Client: My target is Actin-related protein 2/3 complex subunit 3 from leotiomyceta. The site mixes exposed aromatic rings with charged side chains, so how can a 64-residue minibinder cover the greasy parts while satisfying the charges?

The target sequence is: MPAYHSVFLDEPNQQLIGNFALLPLRTRTRGPAQQLPALAGVTELDIEPSNESYDPLDEILSLFRANTFFRNFEIKGPADRVLIYGILYVSEALSKIKPGMSKRDAEKSVMNSALDTNFAIPGDAGFPLNQMFEPPRDRNEAEVLRQYIMQMRQELAVRLLNRVYGDASGQPSKWWLSFQKRKFMGKAL

The starting binder is: FSDPFKLYLAIDRTINYMRKQGFPFDAHLEFTSFIEKNLNDKSAKISIILVEQMLEYLEKKYRQ

Consultant: Every structure and outcome here comes from computation, with no experiment behind it. The binder's first helix lays Phe5, Tyr8 and Ile11 across a patch including target Tyr4, Ala66 and Phe70, while binder Asp12 pairs with target Arg65. Its second helix meets target Phe69, Trp175 and Phe179. Each round mutates the best design so far, the parent sequence.

Client: What does Phe1→Gln/Ile35→Ser do to the binder?

Consultant: Predicted affinity falls. Phe1 rests against target Val7 and Pro49, whereas glutamine finds no lasting partner. Ser35 still reaches target Phe69, but offers less nonpolar surface than isoleucine. Either mutation could be responsible.

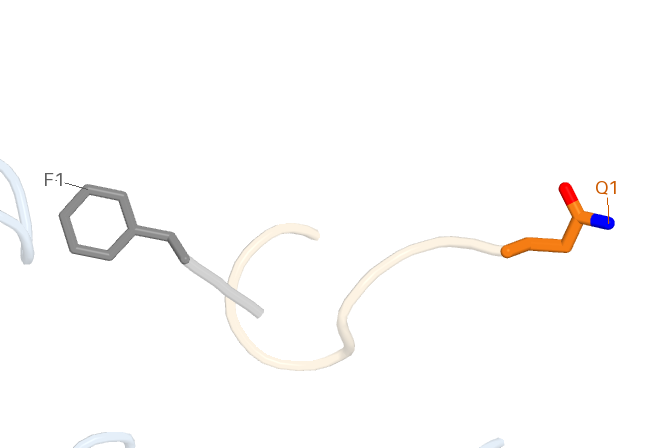
Phe1→Gln, with the old binder overlaid on the new pose, shows the old side chain in gray and the new in orange, with no target residue (blue elsewhere) close enough to draw. Here and below, any dashes link polar atoms that lie close in one sampled model; a bond that most other predictions lack is treated as absent in the text.

Client: And Pro4→Tyr/Glu36→Thr?

Consultant: This is a poorer predicted binder. The new tyrosine keeps proline's contacts with target Pro2 and Tyr4 but loses Ala3. Thr36 gives up the salt bridge to target Arg182 and only grazes Phe69, plausibly because it is short and neutral.

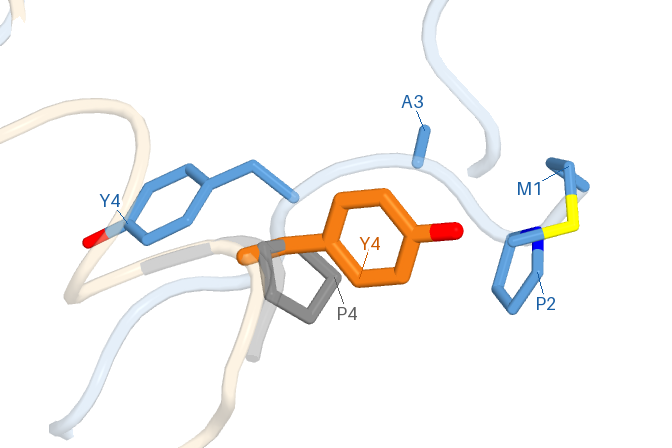
Pro4→Tyr is shown beside target Met1, Pro2, Ala3 and Tyr4.

Client: What about Phe1→Thr/Asp12→Tyr?

Consultant: It comes out far behind in the prediction. The binder cannot be placed reliably, so its new contacts are unknown. Removing the Phe1 ring and the charge facing target Arg65 may both contribute.

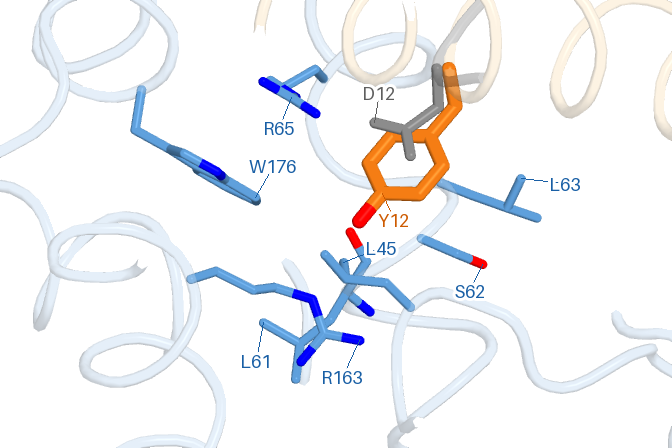
Asp12→Tyr is overlaid on the parent's pose near target Ser62 and Arg65.

Client: How does Phe1→Met/Met18→Trp fare?

Consultant: Predicted affinity falls sharply. Methionine at position 1 keeps target Pro49 but loses Val7. Met18 lies against target Trp175, which the bulkier tryptophan hardly reaches. Shape may matter more than greasiness here, though these modest changes don't fully explain the drop.

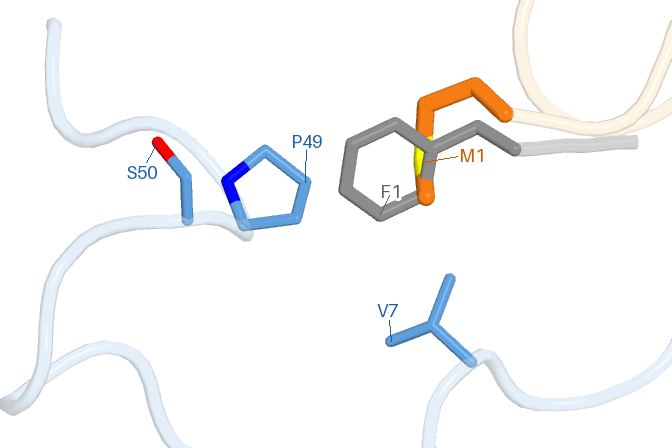
Phe1→Met appears with target Val7, Pro49 and Ser50.

Client: What happens with Phe5→Ile/Asn16→Glu?

Consultant: It is predicted to bind more weakly. Ile5 retains target Tyr4, Val7 and Leu63 but misses Pro49, which the ring reaches. Glu16 turns a hydrogen bond with target Arg65 into a salt bridge, yet an added charge pair does not guarantee a net gain.

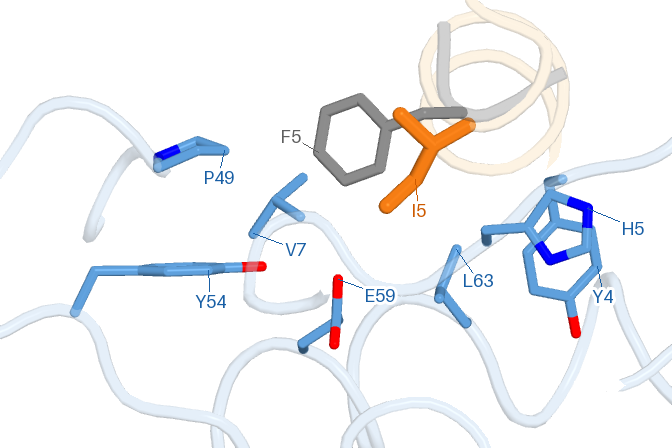
Phe5→Ile is shown among target Tyr4, Val7, Pro49 and Leu63.

Client: And the round with Pro4→Val/Tyr8→Ile?

Consultant: That is predicted to be very harmful, and no dependable pose emerges. In the parent sequence, Pro4 meets the target's N-terminal loop, and Tyr8 spans target Tyr4, Ala66, Asn67 and Phe70. Isoleucine probably cannot cover that span, although losing proline may also matter.

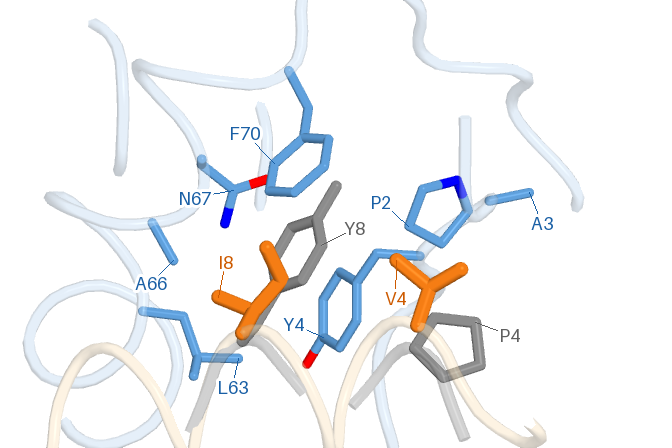
Tyr8→Ile and Pro4→Val are overlaid on the parent's pose near target Pro2, Tyr4, Asn67 and Phe70.

Client: What of Asp12→Thr/Glu36→Asp?

Consultant: It is a much poorer predicted binder, with no trustworthy placement. Threonine lacks the charge that pairs with target Arg65. Asp36 stays acidic but may be too short to reach target Arg182.

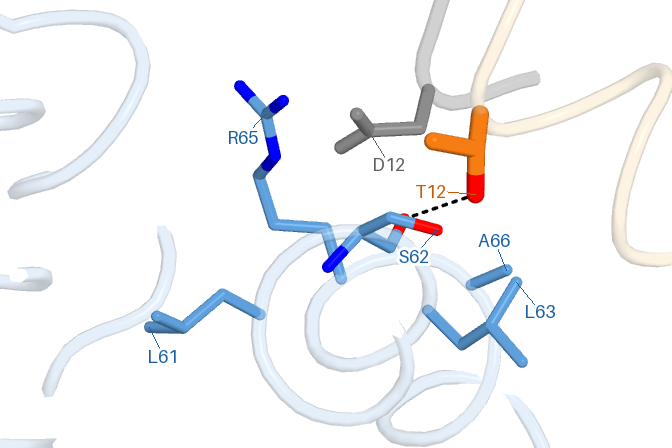
Asp12→Thr appears beside target Ser62, Arg65 and Ala66.

Client: And Asp12→Lys/Glu36→Asp?

Consultant: Predicted affinity again falls steeply, and the pose is uncertain. Lysine would put a positive charge beside target Arg65, suggesting repulsion. Both rounds share Glu36→Asp, however, so neither isolates position 12.

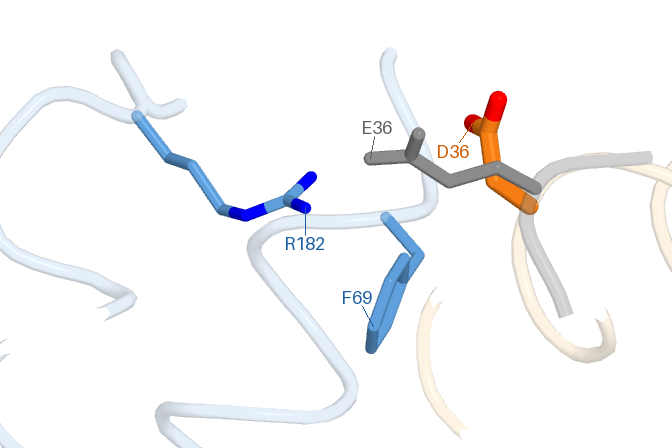
Glu36→Asp is overlaid on the parent's pose beside target Phe69 and Arg182.

Client: How about Ile11→Lys/Arg13→Met?

Consultant: It is predicted to bind far more weakly. Without a reliable pose, only the old contacts offer clues. Lysine would bring charge to where Ile11 nestles against target Ala66 and Phe70, and methionine cannot reproduce Arg13's salt bridge to target Glu48.

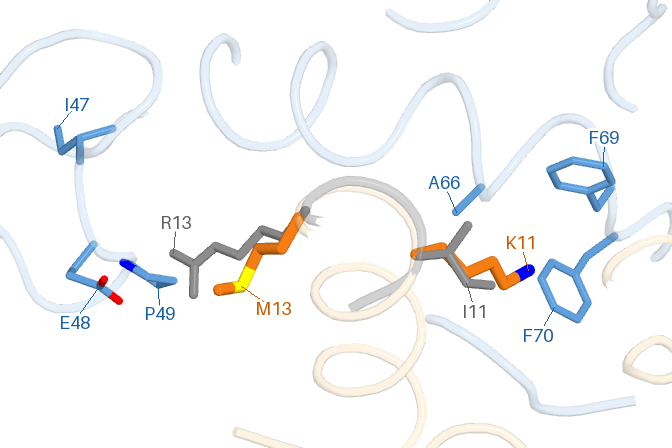
Ile11→Lys and Arg13→Met are overlaid on the parent's pose near target Glu48, Ala66 and Phe70.

Client: What does Ile11→Ala/Asp12→Ala give?

Consultant: It lands far behind in the prediction, with its placement unresolved. Alanines would remove both nonpolar bulk beside target Phe70 and the charge facing target Arg65. The starting design remains the parent sequence.

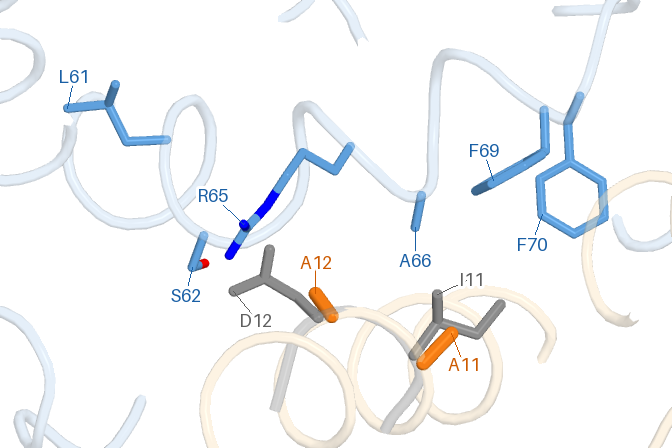
Asp12→Ala and Ile11→Ala are overlaid on the parent's pose near target Arg65, Ala66 and Phe70.

Client: And Ile15→Leu/Arg19→Glu?

Consultant: Predicted affinity rises, and this becomes the parent sequence. Leu15 keeps target Arg65 and Trp175 while losing Phe179. Glu19 stays against target Trp175 and trades arginine's salt bridge with target Asp167 for a hydrogen bond to Ser173. Other contacts shift too, with binder Leu7 gaining target Phe70. The helix may sit more comfortably, but neither mutation can take sole credit.

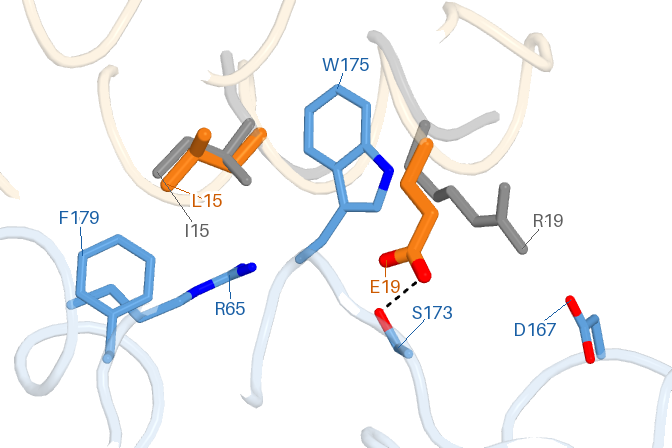
Arg19→Glu and Ile15→Leu are shown with target Arg65, Asp167, Ser173, Trp175 and Phe179.

Client: What about Arg13→Lys/His28→Tyr?

Consultant: The pair is predicted to be harmful. Lys13 preserves the salt bridge to target Glu48. Tyr28, like histidine, touches target Trp175 and Phe179 and hydrogen-bonds to Ser178. Such similar contacts leave the decline unexplained.

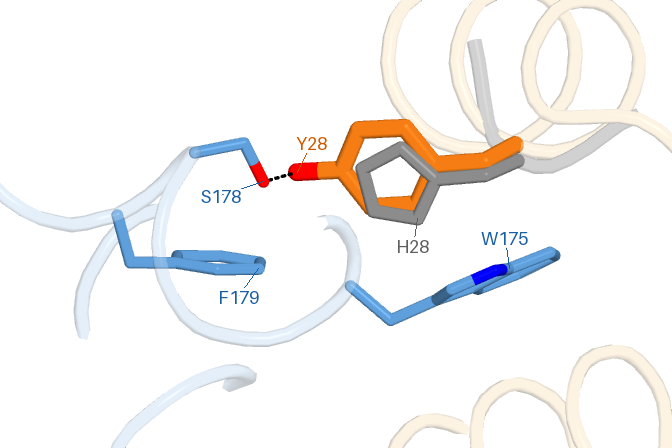
His28→Tyr appears beside target Trp175, Ser178 and Phe179.

Client: How does Leu15→Ile/Glu19→Gln compare?

Consultant: It is a poorer predicted binder. Ile15 still meets target Arg65 and Trp175, and Gln19 keeps the hydrogen bond to target Ser173. Leucine's shape or glutamate's charge may matter, but the contacts don't say which.

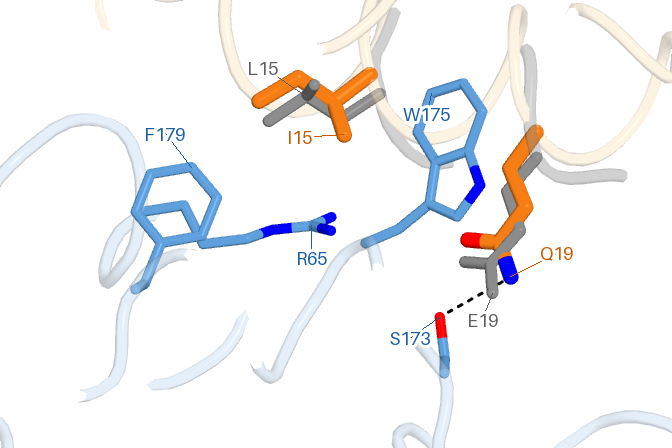
Leu15→Ile and Glu19→Gln are shown with target Arg65, Ser173, Trp175 and Phe179.

Client: And Asn16→Trp/Leu39→Gly?

Consultant: This is predicted to be harmless, about level with the parent sequence, which stays. Trp16 exchanges the hydrogen bond to target Arg65 for contact with target Leu45. Gly39 loses target Phe69 and only brushes Phe70. Either both positions are tolerant, or a gain offsets a loss.

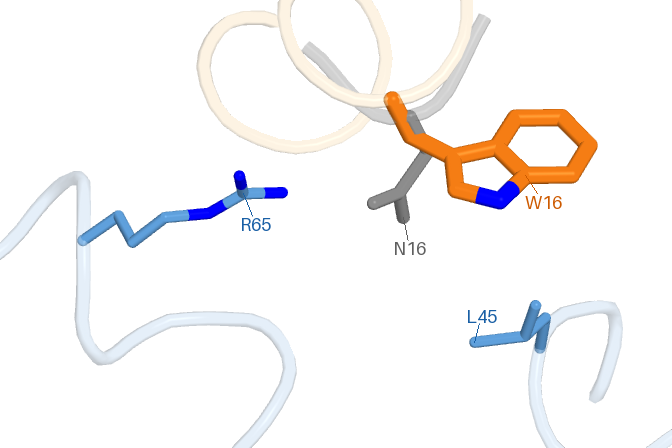
Asn16→Trp appears with target Leu45 and Arg65.

Client: What happens with Pro4→Met/His28→Phe?

Consultant: It is predicted to bind more tightly, and both mutations are kept. Met4 holds proline's contacts with target Met1 and Pro2 but loses Tyr4. Phe28 gives up the hydrogen bond to target Ser178 while lying against that residue, Trp175 and Phe179. A wholly nonpolar ring may suit this aromatic patch better than histidine or tyrosine, though Met4 could also supply the gain.

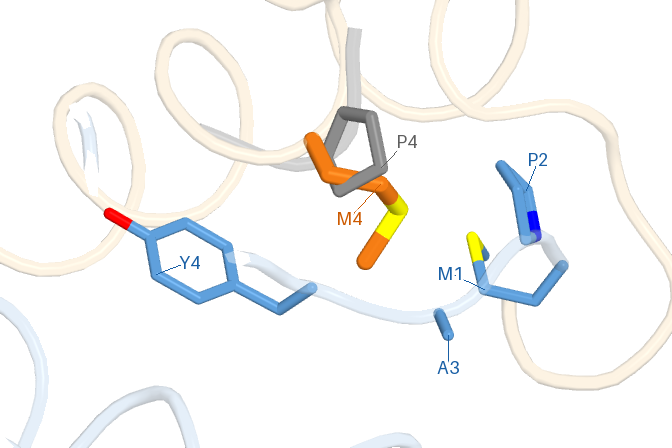
Pro4→Met is shown beside target Met1, Pro2, Ala3 and Tyr4.

Client: Which design is best overall?

Consultant: The one carrying Pro4→Met/Ile15→Leu/Arg19→Glu/His28→Phe, which comes out far ahead of the start in the prediction and has a confidently modelled interface.

Its sequence is: FSDMFKLYLAIDRTLNYMEKQGFPFDAFLEFTSFIEKNLNDKSAKISIILVEQMLEYLEKKYRQ

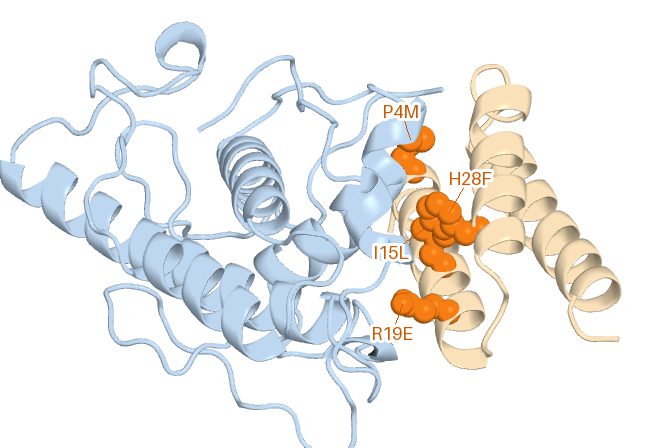
The final complex shows the target in pale blue and the binder in pale orange, with side chains that differ from the start as orange spheres.

Client: So what does this target want from a binder?

Consultant: Since mutations come in pairs, individual preferences are inferences. The predictions favor aromatic Phe1, Phe5 and Tyr8 with aliphatic Ile11, covering the target from Val7 and Pro49 to Phe70. They also favor matched charges: binder Asp12 with target Arg65, binder Arg13 with target Glu48, and binder Glu36 with target Arg182. Around target Trp175, they prefer nonpolar Leu15, Met18 and Phe28, with Glu19 reaching target Ser173. Methionine suits binder position 4, and positions 16 and 39 may have some freedom.

They disfavor shrinking the binder's aromatic side chains, putting charge at position 11, enlarging position 18 or shortening position 36. Most consistently, every variant that replaces Asp12 is predicted to bind far more weakly.